# A nanobody against 3-isopropylmalate dehydratase, edit by edit

The starting design was a 123-residue nanobody set against the small subunit of 3-isopropylmalate dehydratase from *Pyrococcus horikoshii*.

Target: MITTGKVWKFGDDISTDEITPGRYNLTKDPKELAKIAFIEVRPDFARNVRPGDVVVAGKNFGIGSSRESAALALKALGIAGVIAESFGRIFYRNAINIGIPLLLGKTEGLKDGDLVTVNWETGEVRKGDEILMFEPLEDFLLEIVREGGILEYIRRRGDLCIR

Starting binder: QLQLVETGGGLVKPGGSLRLSCVVSGFPAFIYSFAWVRQAPGKELEWVSTILGLYDITYYEDSVRGRFTISTDNAKNTLYLQMSSLKPEDTAVYYCARQYRDRSTGTYTFDPWGQGTQVTVSS

Numbering is sequential along each chain, and residues are the binder's unless marked as the target's.

In CDR1, Phe30 and Ile31 met target Tyr92, Phe27 and Tyr32 lay against target Glu135, and Ser33 hydrogen-bonded to target Glu138. In CDR2, Leu52, Leu54, Tyr55 and Ile57 covered a largely hydrophobic surface of helices and a neighbouring loop. From CDR3, Arg103 formed a salt bridge with target Asp139, and Tyr108 reached target Arg163.

All structures and outcomes here were computed rather than measured. Each variant was built on and compared with the reference, the best design up to that point.

## 1. Tyr32Asn

With Tyr32Asn, predicted affinity fell sharply. Tyrosine had rested against target Glu135 and hydrogen-bonded to it. The variant could not be placed reliably on the target, leaving the cause unclear.

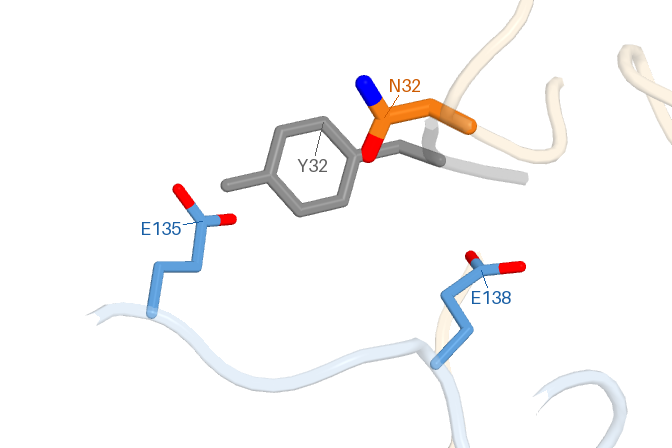
Tyr32Asn, with the old side chain in gray, the new one in orange, and target Glu135 and Glu138 in blue. Each close-up shows one of several predicted models, with close polar atoms joined by dashes; only those that persist from model to model count as bonds in the text.

## 2. Tyr59Phe

There was reason to expect that Tyr59Phe left binding about the same, and it was not kept. This CDR2 tyrosine had only grazed target Cys161 and Ile162. Phenylalanine settled against the latter, and the hydroxyl appeared dispensable.

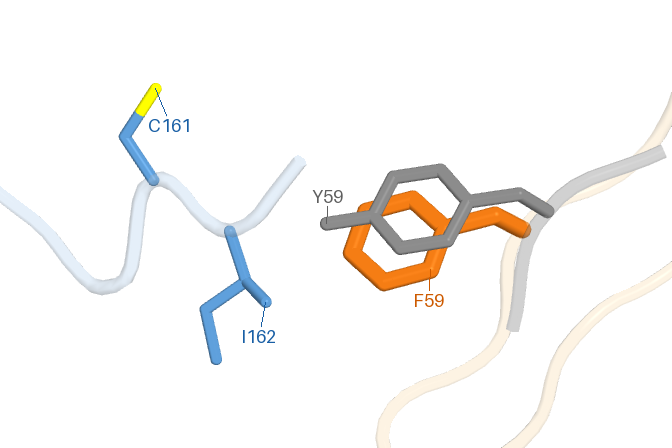
Tyr59Phe beside target Cys161 and Ile162.

## 3. Phe30Tyr/Asp56Gly/Thr105Ser

With Phe30Tyr/Asp56Gly/Thr105Ser in place, the target was predicted to be engaged less well than by the reference. Tyr30 kept the contacts with target Arg89 and Tyr92 and added a hydrogen bond to the backbone of target Phe87, but Tyr55 lost target Arg93. Positions 56 and 105 made no lasting contact before or after. No single edit could be blamed.

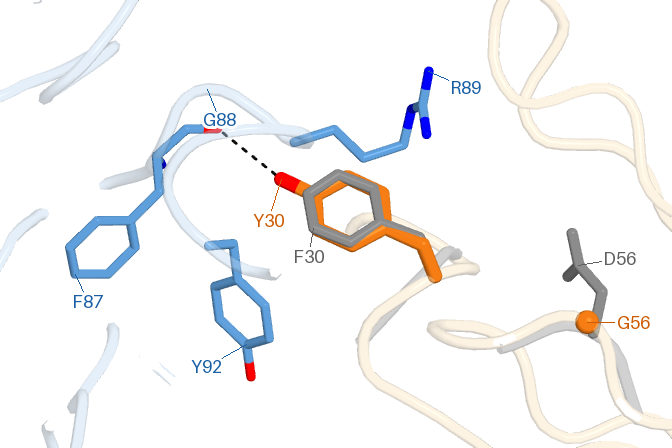
Phe30Tyr and Asp56Gly with target Phe87, Arg89 and Tyr92.

## 4. Leu52Val

When the binder carried Leu52Val, its computed affinity held roughly steady, and the reference stood. Valine reached target Phe140 and Ile162 as leucine had, suggesting that a shorter hydrophobic side chain could do the same job.

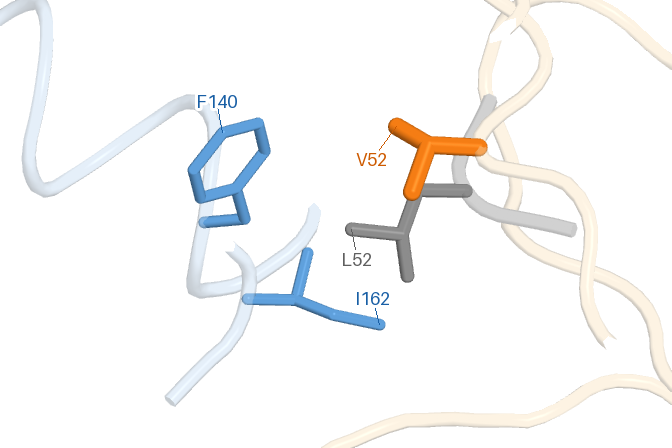
Leu52Val beside target Phe140 and Ile162.

## 5. Leu54Lys

Leu54Lys was expected to make binding much weaker. Leucine had nestled among target Tyr92, Arg93, Ile96 and Leu141, whereas lysine gave no dependable binding arrangement. Burying a positive charge among hydrophobic groups, beside an arginine, was probably costly.

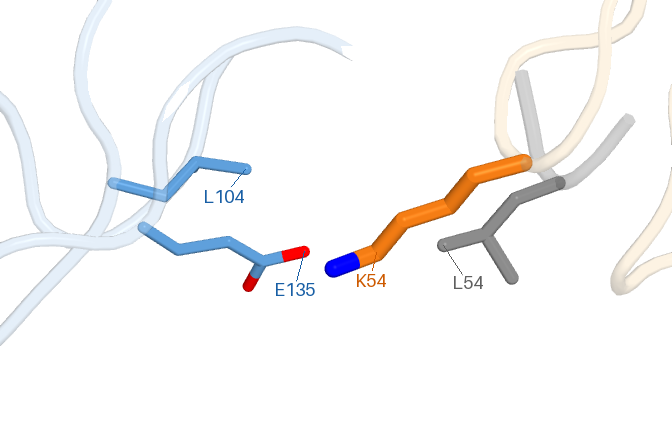
Leu54Lys, with the old binder laid onto the new pose and target Leu104 and Glu135 drawn.

## 6. Ala29Ile/Ile31Val/Tyr32Gly

With Ala29Ile/Ile31Val/Tyr32Gly, modelled binding roughly matched the reference, which stayed. Position 29 still had no stable contact, and Val31 retained target Tyr92 and Leu104. Gly32 gave up target Glu135, while Tyr59 gained a hydrogen bond to the backbone of target Ile162 and Arg101 a salt bridge with target Glu143. In this combination, at least, the ring at 32 was not essential.

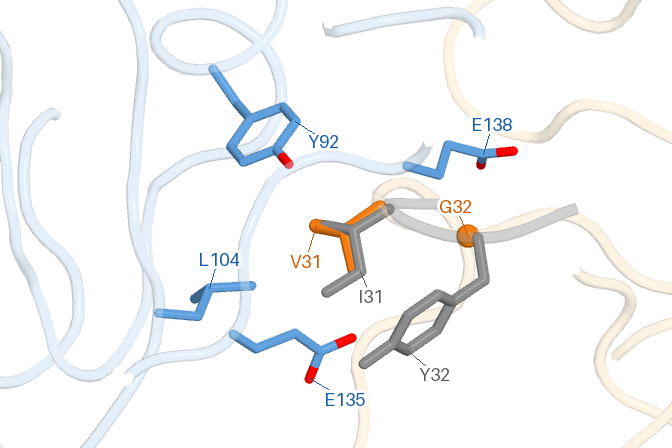
Ile31Val and Tyr32Gly with target Tyr92, Leu104, Glu135 and Glu138.

## 7. Leu52Ile/Ile57Leu/Arg98Tyr

Once the binder carried Leu52Ile/Ile57Leu/Arg98Tyr, its predicted affinity dropped steeply. Leu52 had touched target Phe140 and Ile162, Ile57 had touched target Leu160, and Arg98 in CDR3 had brushed target Glu135. The new complex was too uncertain to show which edit mattered.

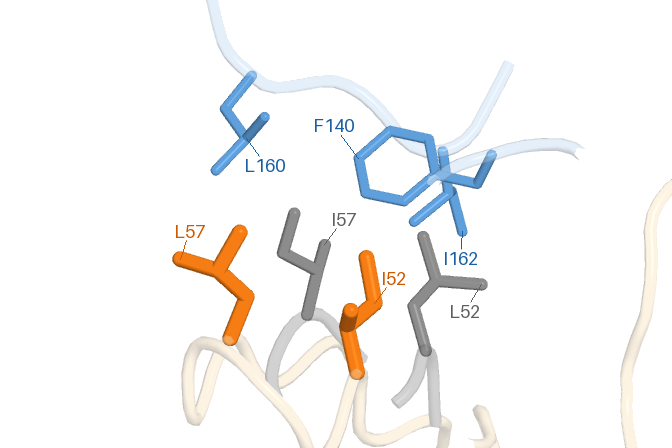
Leu52Ile and Ile57Leu with target Phe140, Leu160 and Ile162.

## 8. Phe30Tyr/Ile31Met/Tyr55Arg

There was reason to expect that Phe30Tyr/Ile31Met/Tyr55Arg made binding far weaker. All three original side chains had touched the target's helices, and no trustworthy placement remained. Putting arginine into the largely hydrophobic site of Tyr55 was a plausible cause, though it was not isolated.

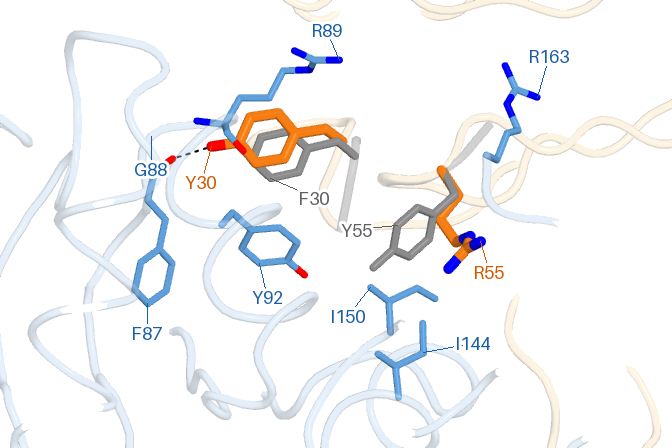
Tyr55Arg and Phe30Tyr with target Arg89, Tyr92, Ile144, Ile150 and Arg163.

## 9. Tyr55Pro

With Tyr55Pro in place, predicted engagement was far poorer than with the reference. Tyrosine had contacted target Arg93, Phe140, Leu141, Ile144 and Leu160 and hydrogen-bonded to target Asn97. The variant found no convincing fit, probably because proline lacks both the aromatic ring and the hydroxyl, and also constrains the backbone.

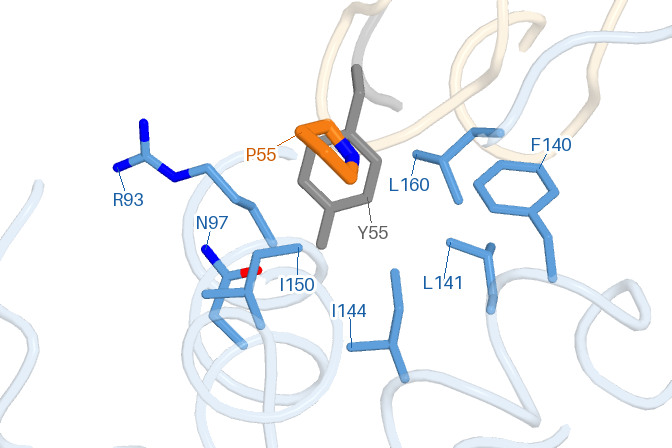
Tyr55Pro among target Arg93, Asn97, Phe140, Leu141, Ile144 and Leu160.

## 10. Tyr32Phe

With Tyr32Phe, computed affinity hardly moved, and the edit was not kept. The ring stayed against target Glu135 and also met target Glu138. The lost hydrogen bond to target Glu135 apparently mattered little, or was offset by new contacts.

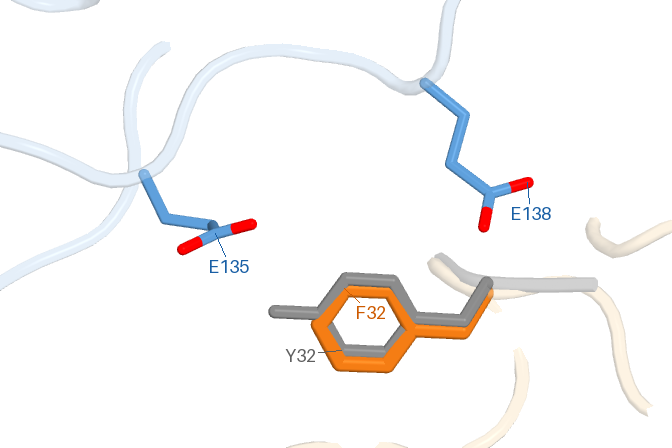
Tyr32Phe beside target Glu135 and Glu138.

## 11. Leu52Gln

Leu52Gln was expected to make binding much stronger, and this variant became the reference. Glutamine preserved the packing against target Phe140 and Ile162 and added a hydrogen bond to target Glu138; Ile57 also gained target Phe140. Glutamine likely suited this boundary between nonpolar and charged surface, since its methylenes can pack while its amide donates to a carboxylate.

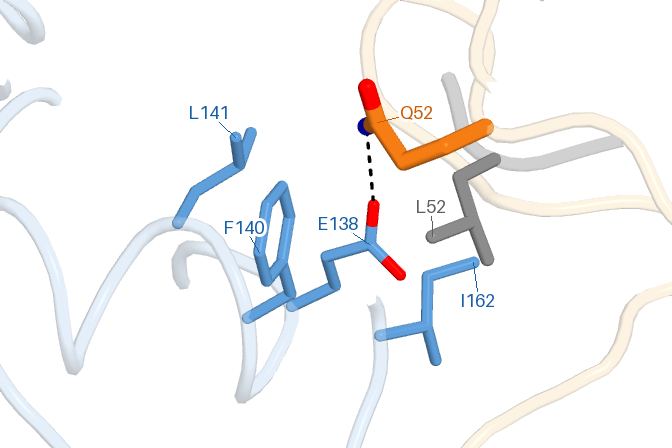
Leu52Gln with target Glu138, Phe140, Leu141 and Ile162.

## 12. Phe34Trp

With Phe34Trp added, the target was predicted to be engaged better, and the edit was carried forward. Neither residue at this CDR1 position touched the target consistently, so contacts did not explain the gain. The larger ring may have supported the binding loops from within.

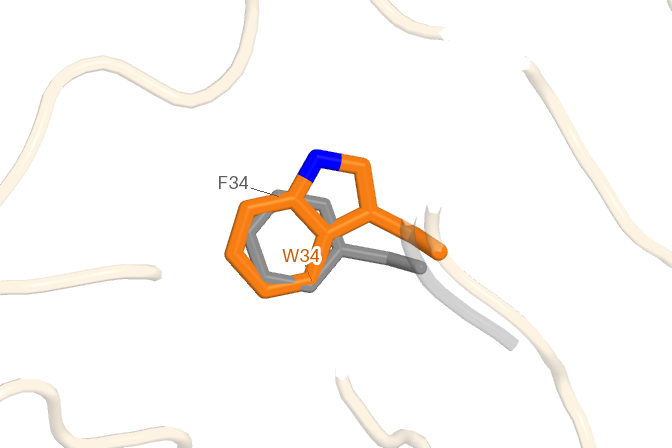
Phe34Trp, with no target residue close enough to be drawn.

## 13. Arg101Glu

When the binder carried Arg101Glu, its modelled affinity fell greatly. This CDR3 arginine had only skimmed target Asp139 and Arg163. Glutamate formed a salt bridge with target Arg163 but sat close to the negative target Asp139, and Tyr108 lost its hydrogen bond to the backbone of target Arg163. Repulsion and rearrangement plausibly outweighed the new pairing.

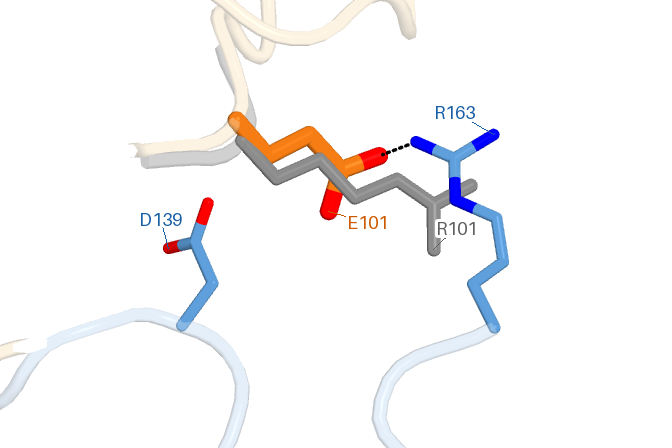
Arg101Glu with target Asp139 and Arg163.

## 14. Phe30Trp

There was reason to expect that Phe30Trp weakened binding. Tryptophan kept target Arg89 and Tyr92 and added target Gly88, but Tyr32, Leu54 and Tyr55 lost packing against target Glu135, Ile96 and Ile150, respectively. The bulkier ring may have nudged its neighbours out of place.

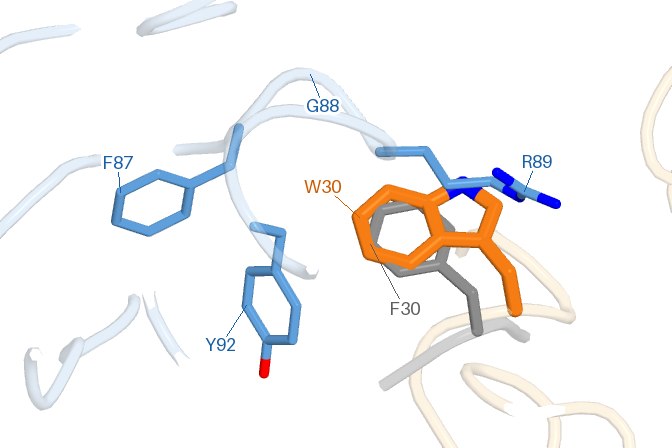
Phe30Trp beside target Phe87, Gly88, Arg89 and Tyr92.

## 15. Ile31Val/Asp56Glu/Thr107Glu

With Ile31Val/Asp56Glu/Thr107Glu in place, predicted engagement was slightly better, and all three edits joined the reference. Ile31 had by then touched only target Tyr92, whereas valine also reached target Leu104. Positions 56 and 107 had no persistent contact either way, but the small gain could not be assigned to one edit.

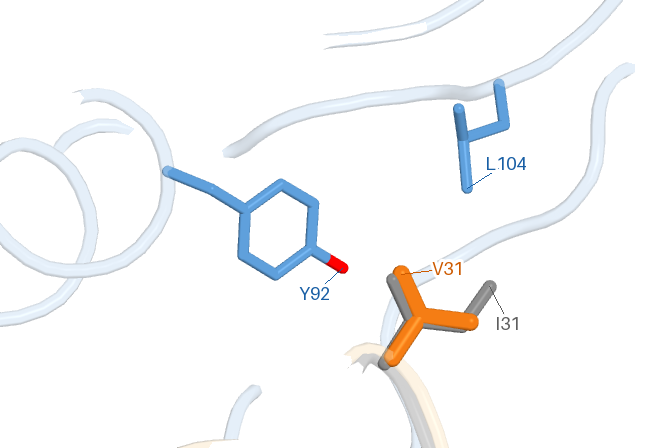
Ile31Val beside target Tyr92 and Leu104.

## 16. Gln52Asp

With Gln52Asp, computed affinity fell sharply. Aspartate still touched target Phe140 but lost target Ile162 and the hydrogen bond to target Glu138. Shorter, negatively charged and lacking an amide donor, it was presumably a poor partner for that glutamate.

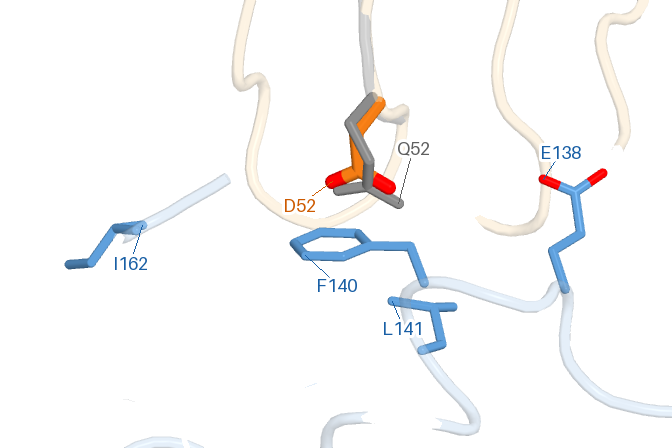
Gln52Asp with target Glu138, Phe140, Leu141 and Ile162.

## 17. Tyr32Phe

On the updated reference, Tyr32Phe was expected to make binding neither noticeably stronger nor weaker, and tyrosine stayed. The ring again lay against target Glu135 without the hydrogen bond, reinforcing the inference that the hydroxyl contributed little.

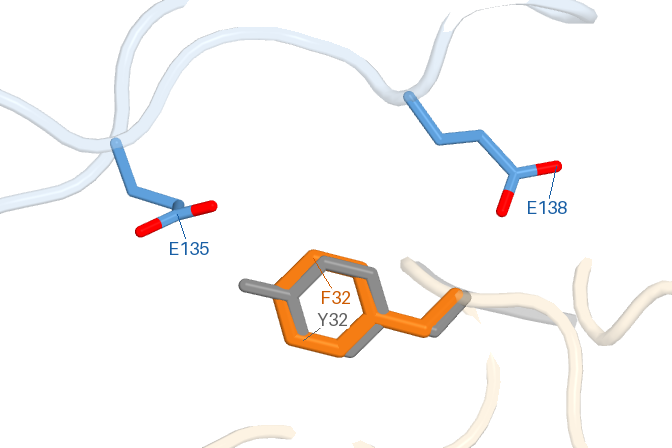
Tyr32Phe with target Glu135 and Glu138.

## 18. Phe27Lys/Phe30Trp/Ile57Tyr

With Phe27Lys/Phe30Trp/Ile57Tyr, modelled binding was worse than for the reference. Lys27 traded packing against target Glu135 for a salt bridge, Trp30 added target Phe87 and Gly88, and Tyr57 left target Phe140 while hydrogen-bonding to the backbone of target Leu160. Meanwhile, Val31 lost target Tyr92 and Leu104, and Leu54 lost target Ile96. This echoed Phe30Trp alone, though the other edits may have contributed.

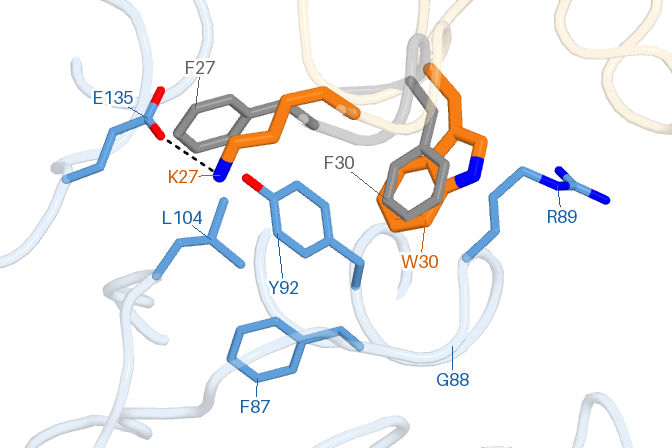
Phe30Trp and Phe27Lys with target Phe87, Gly88, Arg89, Tyr92, Leu104 and Glu135.

## The final design and what the target wants

The best design came from variant 15. It carried Ile31Val/Phe34Trp/Leu52Gln/Asp56Glu/Thr107Glu and was predicted to bind far better than the start, with a confidently modelled interface.

Final binder: QLQLVETGGGLVKPGGSLRLSCVVSGFPAFVYSWAWVRQAPGKELEWVSTIQGLYEITYYEDSVRGRFTISTDNAKNTLYLQMSSLKPEDTAVYYCARQYRDRSTGEYTFDPWGQGTQVTVSS

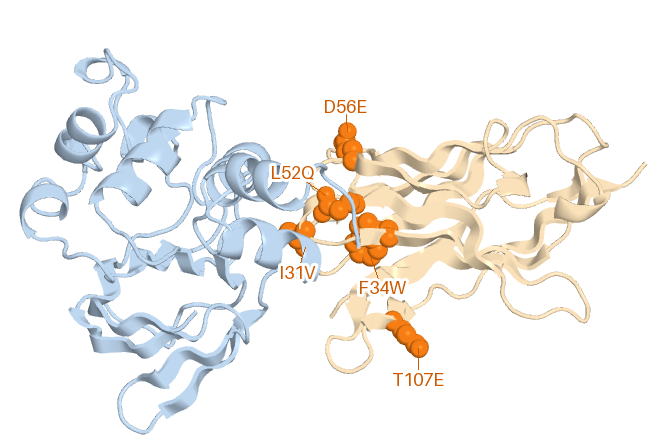
The final complex, with the target in pale blue, the binder in pale orange and the side chains that differ from the start as orange spheres.

The predictions favored a hydrophobic core in CDR2, with Leu54 and Tyr55 against the target's helices and Ile57 alongside. At its edge, they preferred glutamine at 52, which packed while joining Ser33 in hydrogen-bonding to target Glu138. In CDR1, they favored phenylalanine at 30, valine or isoleucine at 31, and tryptophan at 34, which made no steady contact. Tyrosine and phenylalanine served equally at 32. Arg103 and Tyr108 supplied the CDR3 contacts but were never varied.

The predictions argued against lysine at 54, proline at 55, asparagine at 32, extra bulk at 30, and acidic side chains at 52 or 101, near target Glu138 and Asp139. Several variants gained a hydrogen bond or salt bridge and still fared worse, so a new contact had to be weighed against what the rest of the interface lost.